The target is a pimeloyl-ACP methyl ester carboxylesterase from Catenuloplanes.

Target sequence: MSRLPVWFEARGAGPVIIFPCRTRKEHADLAERLADRFRVVRYLPRHVTGIDAPEGDAEDWVTWEEQEDGPAFWGGKPIEDFPVELEVADLHRVADEAGAARFVLAGYSGTAALAAFLAPLTPRAAGLLAGGFPILGSKEYWMGSAEGARLAYLTAGLRALADNAFATALMYRAWHDRDDRPALTALPGPKIVWYGANDGEPGCLLHESRPGIRLARRLRETRAELEACGVTVLELPGLDHLSVQAAPDTVAARLRVLLAGRTW

Starting nanobody binder, numbered sequentially along the chain: EVQLVESGGGLVQAGGSLGLSCSASGLTSKILFTGWYRQAPGKQREFVARIFSKGGTNYADTVKGRFTISRDNAKNTVYLQMNSLKPEDTAVYYCSSVTKSMKQYWGQGTLVTVSS

In silico complex, binder last:
Amino acid sequence: MSRLPVWFEARGAGPVIIFPCRTRKEHADLAERLADRFRVVRYLPRHVTGIDAPEGDAEDWVTWEEQEDGPAFWGGKPIEDFPVELEVADLHRVADEAGAARFVLAGYSGTAALAAFLAPLTPRAAGLLAGGFPILGSKEYWMGSAEGARLAYLTAGLRALADNAFATALMYRAWHDRDDRPALTALPGPKIVWYGANDGEPGCLLHESRPGIRLARRLRETRAELEACGVTVLELPGLDHLSVQAAPDTVAARLRVLLAGRTW
Amino acid sequence: EVQLVESGGGLVQAGGSLGLSCSASGLTSKILFTGWYRQAPGKQREFVARIFSKGGTNYADTVKGRFTISRDNAKNTVYLQMNSLKPEDTAVYYCSSVTKSMKQYWGQGTLVTVSS
């Protein structure tokens, strides 16, 4: 089995936290703020290609043509299924390079969804840090949202973003049968969800672009179920979807308290 | 399609031991992992232990050192050996498998009662 190029970056020392990223810059600010106590790893999963294409360098790409396990996915050939086994193998490769027998998966928004999808699929996942995503919500909604985004990006001529939206839809298709409550319970270590109190509410950009999304409402409605699965749920006052992402100091402060003294 | 059947539940005194079995039939070659979960009256179903087809295992903190999960591939059977049982272990125990296509299957459950 040949190796696939997988971009990753590690900062700090200590228990390992791994962020799947959509760009080489995503989560860098939060990672920097956690690096005094944790070894924070950020990597580009194989299905995430060209998300920065409108504003990113070509070197940020990891193309599907470079994969040895099957046909090229983005080089003009359709993909039929999300490559779950390959995605888990890449995650294990990144963890090995970081020196981690066990790791906590982390993300925000779409990368929180990917982290939540992957964490129960490996015995090496010690926990989950997932912001701005309603884990117990309908996967069919998110699959449809990703398909709609794909069409919008194609219409706008933004092929790399369209390809990422399609891979995202395939991830939700692969996920849709799973009962996430037992899956979350199977994770042995820290499980933390956070969101802005105004996330997806009227007047914020996310709501205006996707009416009815209401992420904060969906997370409040499922809070008791999440807590029953051992998840700590943090509502951040006065913030919405984008302002939470722009507030790494606030997020890091809350995570440092909840993770104090923890090892994995 | 995967079918799961648990066996081995029953009544046991605190400090005792009990072995549970989960037999799988159907498309068992597709299984990624099999696990045990439990549900006490009035509580949510919670994870106990799981074993991956490639041999990795996870345990809930509350059972580490007392419970052991194992597999007999020839029999398509996963076992949960439960030692040093406590009244808090009283629950219906469910076997569950997740396949490589991300489908999840459940057994019917078997009751374990631990008396003081």

All structures and binding effects here come from computation, not from measurement.

Problem: The first mutant carries F52→L in the binder's CDR2. The starting design has no reliable pose, so F52 has no known partner. Is predicted binding weaker or stronger?

Solution: Weaker. Leucine keeps the position hydrophobic but gives up the aromatic ring. The placement remains uncertain, so contacts cannot explain the loss.

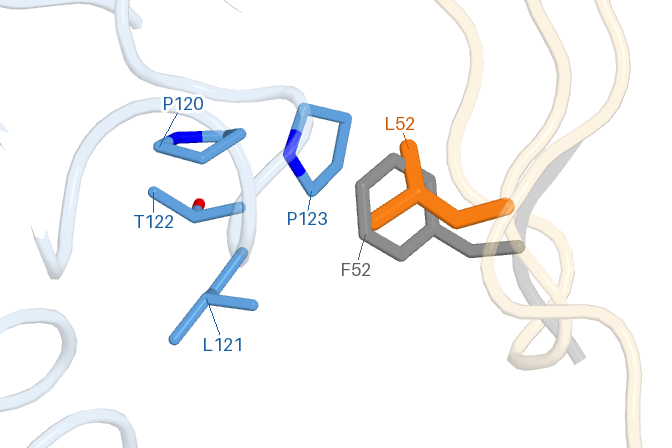
F52→L near target P120, L121, T122 and P123, with the old side chain gray, the new one orange and target residues blue. Only one of the repeated predictions is pictured each time, with dashes for its possible hydrogen bonds; the text goes by what most predictions agree on, which may be fewer bonds.

Problem: Binder N58, also in CDR2, has no assignable contacts either. Should we expect N58→T to boost binding?

Solution: No, expect a decline. Threonine is still polar, but it branches close to the backbone and lacks the amide. No trustworthy pose shows whether that matters.

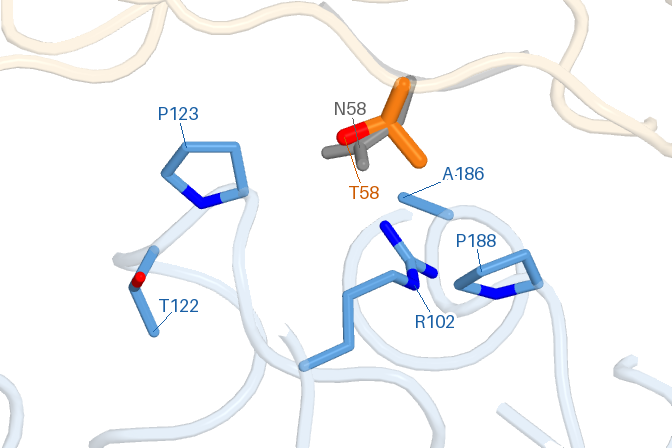
N58→T with target R102, T122, P123, A186 and P188.

Problem: The starting design is still the running best, and the partners of its N58 are unknown. Briefly, what is N58→L predicted to do to binding?

Solution: Impair it. Leucine is close to asparagine in size, but its side chain cannot form hydrogen bonds. With the pose unresolved, the cause stays open.

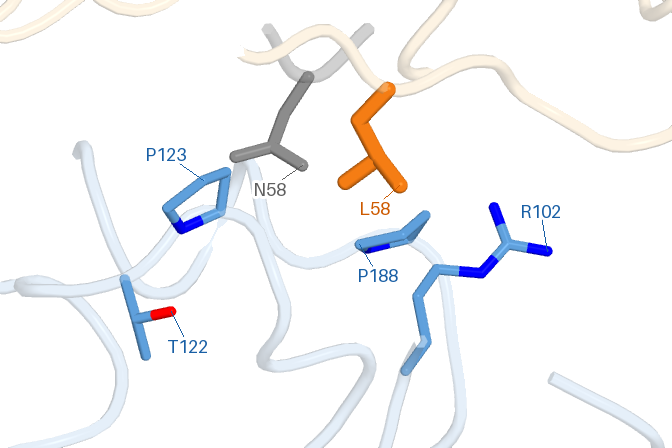
N58→L with target R102, T122, P123 and P188.

Problem: N58→R puts a long, positive side chain at the same unplaced binder position. What happens to predicted binding?

Solution: It likely goes down. This mutant also lacks a dependable pose, so no particular charge pairing or clash can be blamed.

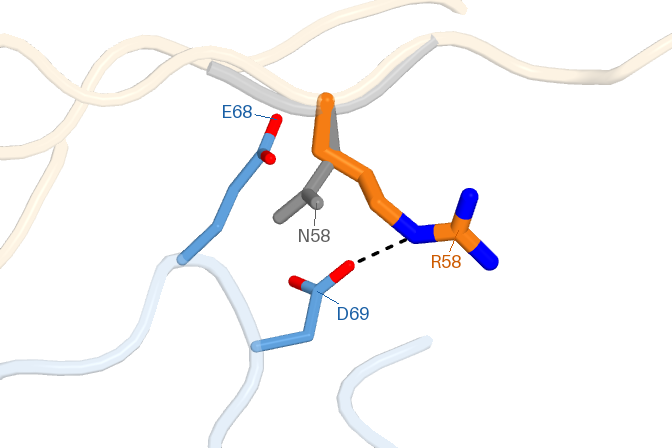
N58→R near target E68 and D69, with the old binder overlaid on the new pose.

Problem: F52→G and G56→F together remove a ring from one CDR2 position and add one at another. Neither original residue has established contacts. Is the binder predicted to be weaker or stronger?

Solution: Weaker. The model still cannot place it firmly, and the effects of the two mutations cannot be separated.

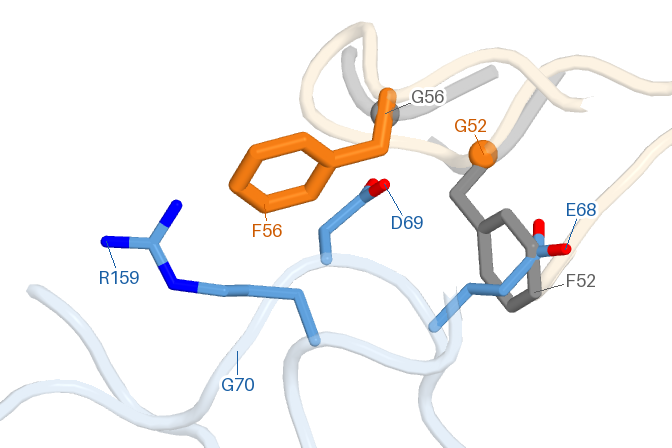
F52→G and G56→F near target E68, D69, G70 and R159, with the old binder overlaid on the new pose.

Problem: K54→E reverses a charge in CDR2, while K100→R keeps a positive charge in CDR3. Neither lysine has a known partner. Should we expect the pair to boost binding?

Solution: Yes, a boost is likely, and this mutant becomes the running best. Binder R100 forms a salt bridge with target E85, while binder E54 makes no lasting contact. Arginine's broad guanidinium group suits a carboxylate and may help anchor the loop, but neither mutation is tested alone, so the credit belongs to the pair.

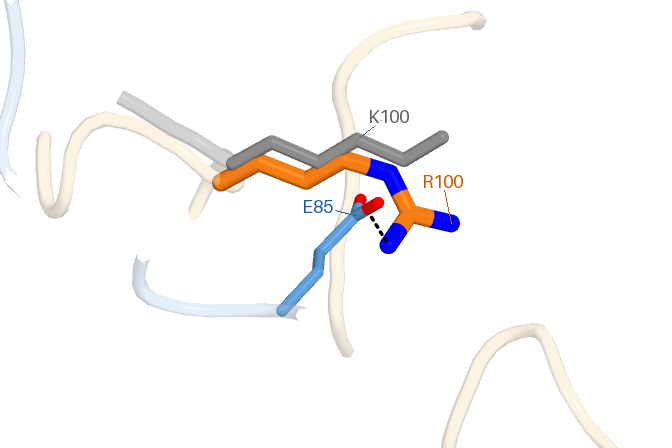
K100→R with target E85.

Problem: In the running best, F33 of CDR1 only grazes target P120. Briefly, what is the predicted effect of F33→Y on binding?

Solution: It improves greatly, and Y33 is carried forward. The tyrosine itself still just brushes P120, but binder framework residue Y37 gains a hydrogen bond to the backbone of target P182. The added hydroxyl may act indirectly by adjusting how the binder sits, since the local contact does not explain so large a gain.

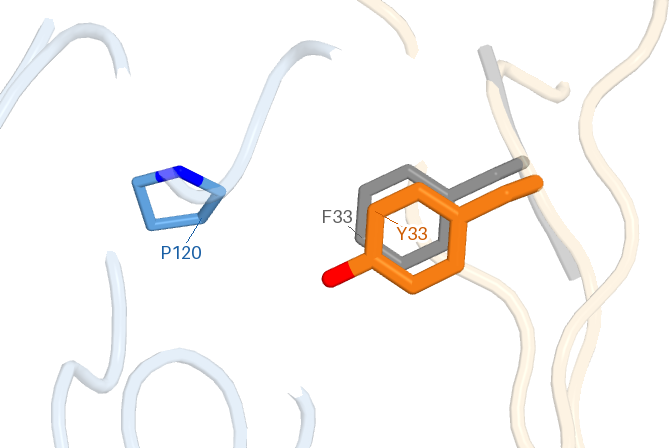
F33→Y with target P120.

Problem: Binder V98, in CDR3, has no consistent contact with the target. What happens to predicted binding in the V98→M mutant?

Solution: It likely goes up by a large margin, making this the running best. M98 packs against target R178, while binder K103 trades its salt bridge with target D177 for packing against that residue. Longer and more flexible than valine, methionine probably reaches the hydrocarbon stretch of the arginine, a gain that seems to outweigh the lost charge pair.

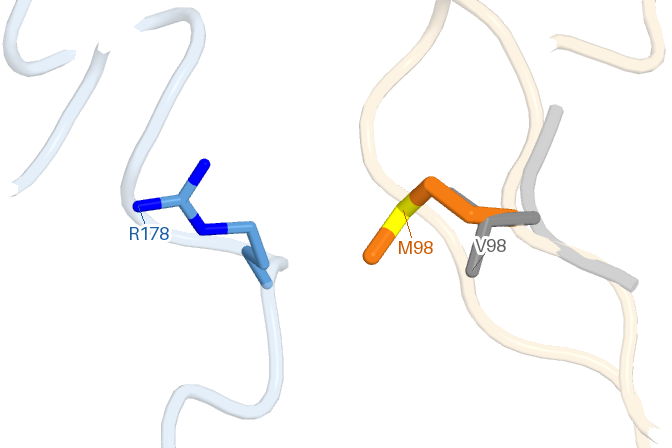
V98→M with target R178.

Problem: Binder N58 now rests against target P123 and hydrogen-bonds to its backbone. Is predicted binding weaker or stronger with N58→F?

Solution: Much weaker, and the pose becomes unreliable. Phenylalanine cannot donate a side-chain hydrogen bond to the proline's carbonyl. Threonine, leucine and arginine also lost here, though before any pose was established. Since two of those can donate hydrogen bonds, asparagine's particular reach and shape probably matter too.

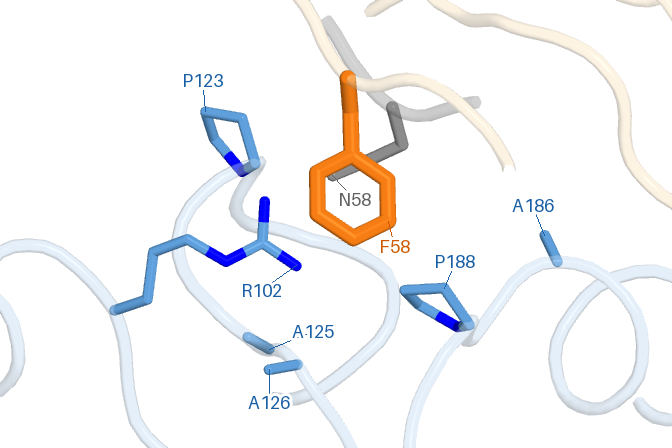
N58→F with target R102, P123, A125, A126, A186 and P188.

Problem: R50, in the binder's CDR2, hydrogen-bonds to the backbone of target P120 and lies against A186. Should we expect R50→L to boost binding?

Solution: No, expect a steep decline. L50 loses the hydrogen bond and hardly reaches A186. Binder N58 also gives up its bond and packing with target P123 and lies against P188 instead. Arginine's length and polar tip appear to hold CDR2 in position, which a shorter, nonpolar residue cannot do.

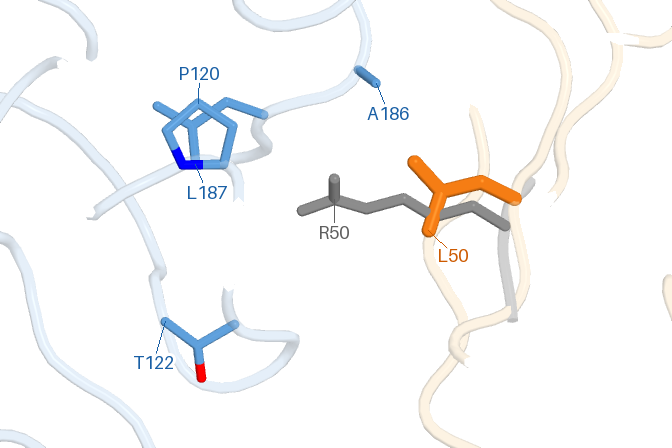
R50→L with target P120, T122, A186 and L187.

Problem: Binder G56, in CDR2, makes only glancing contact with target P123. Briefly, what is G56→R predicted to do to binding?

Solution: Impair it severely, leaving no dependable pose. There may be little room for a side chain here, or the loop may need a backbone shape that glycine adopts easily. Either would fit the earlier loss with G56→F, although that mutant also changed F52.

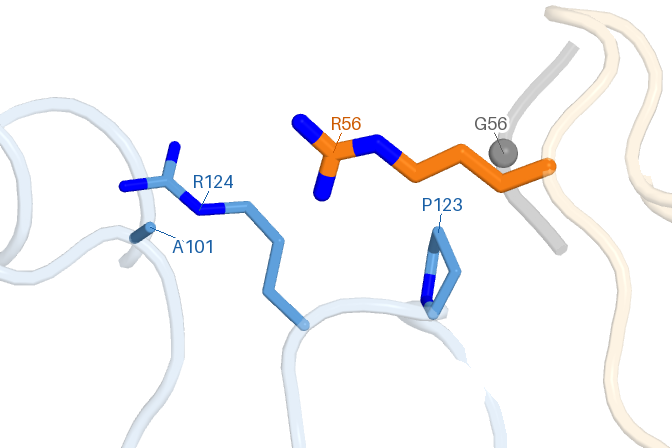
G56→R with target A101, P123 and R124.

Problem: Binder F52 lies across target L121, T122 and P123. What happens to predicted binding in the F52→Y mutant?

Solution: It likely goes down sharply, and the binder can no longer be placed with confidence. The extra hydroxyl may crowd this largely nonpolar patch or be buried without a partner. Together with the earlier losses for leucine and, in a double mutant, glycine, this suggests a close fit for a plain aromatic ring.

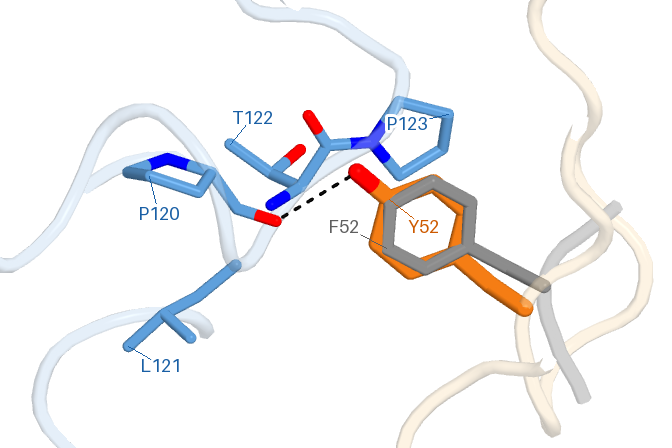
F52→Y with target P120, L121, T122 and P123.

Problem: The next mutant combines N58→I in CDR2 with K103→H in CDR3. Binder N58 packs against target P123 and bonds to its backbone, while binder K103 leans on target D177. Is predicted binding weaker or stronger?

Solution: Much weaker, with an uncertain pose. Isoleucine cannot replace asparagine's hydrogen bond, and histidine is shorter than lysine and mostly uncharged, so it may suit the aspartate less well. Either or both could be responsible.

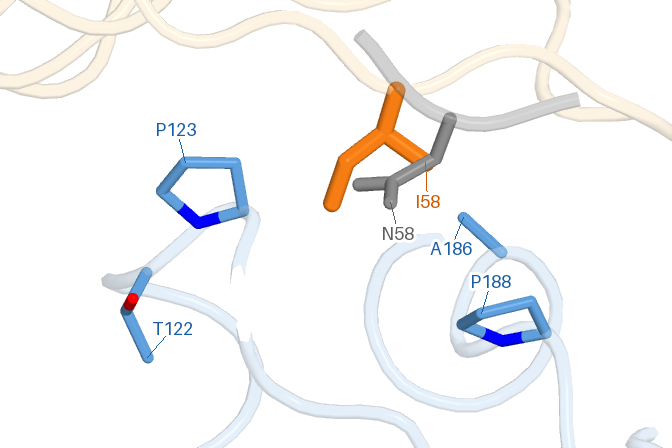
N58→I with target T122, P123, A186 and P188.

Problem: Binder M102, in CDR3, nestles against target F117, L121 and R178. Should we expect M102→W to boost binding?

Solution: No, expect a decline. W102 keeps L121 and reaches target V84 and A174, but loses F117 and R178. The large, rigid ring probably cannot follow the contour that flexible methionine fits, and its new contacts do not seem to compensate.

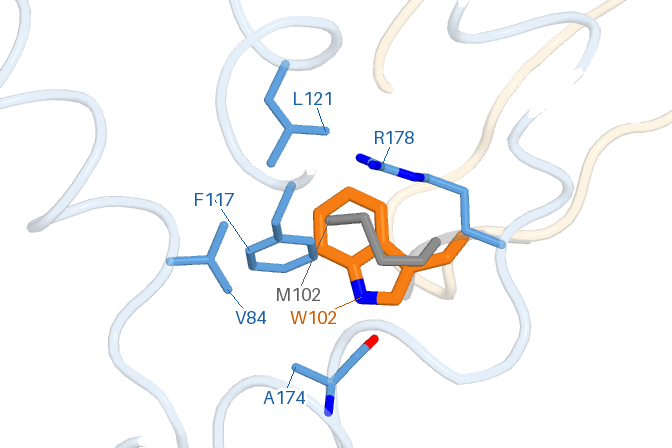
M102→W with target V84, F117, L121, A174 and R178.

The best design overall carries F33→Y, K54→E, V98→M and K100→R. It has a confidently modelled interface and is predicted to bind far better than the starting design.

Final sequence: EVQLVESGGGLVQAGGSLGLSCSASGLTSKILYTGWYRQAPGKQREFVARIFSEGGTNYADTVKGRFTISRDNAKNTVYLQMNSLKPEDTAVYYCSSMTRSMKQYWGQGTLVTVSS

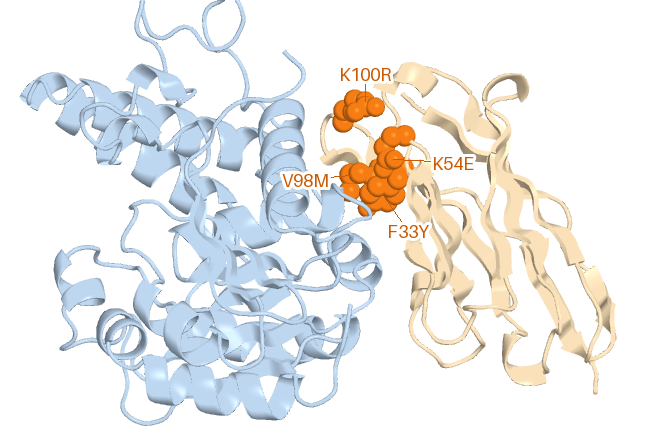
The whole final complex, with the target pale blue, the binder pale orange and side chains that differ from the start as orange spheres.

Against the target's P120–P123 stretch, the predictions favor nonpolar packing combined with hydrogen bonds to backbone carbonyls. Binder F52 supplies a plain aromatic ring, L32 adds packing on target L121, and R50 and N58 provide the hydrogen bonds. Glycine is preferred at binder position 56 and tyrosine at 33, though the tyrosine's benefit seems indirect.

In CDR3, they favor flexible hydrophobic side chains, with M98 against target R178 and M102 against F117, L121 and R178. Binder R100, introduced together with E54, pairs with target E85, and binder K103 rests on target D177. Binder Y37, Q104 and W106 gather around target P182, while binder F47 covers T185 and A186, although none of these is tested by mutation. Also untested is binder K64, which sits near the like charge of target R102.

The predictions argue against replacing the binder's R50 or N58, adding bulk at 56 or 102, and either shrinking F52 or giving it a hydroxyl.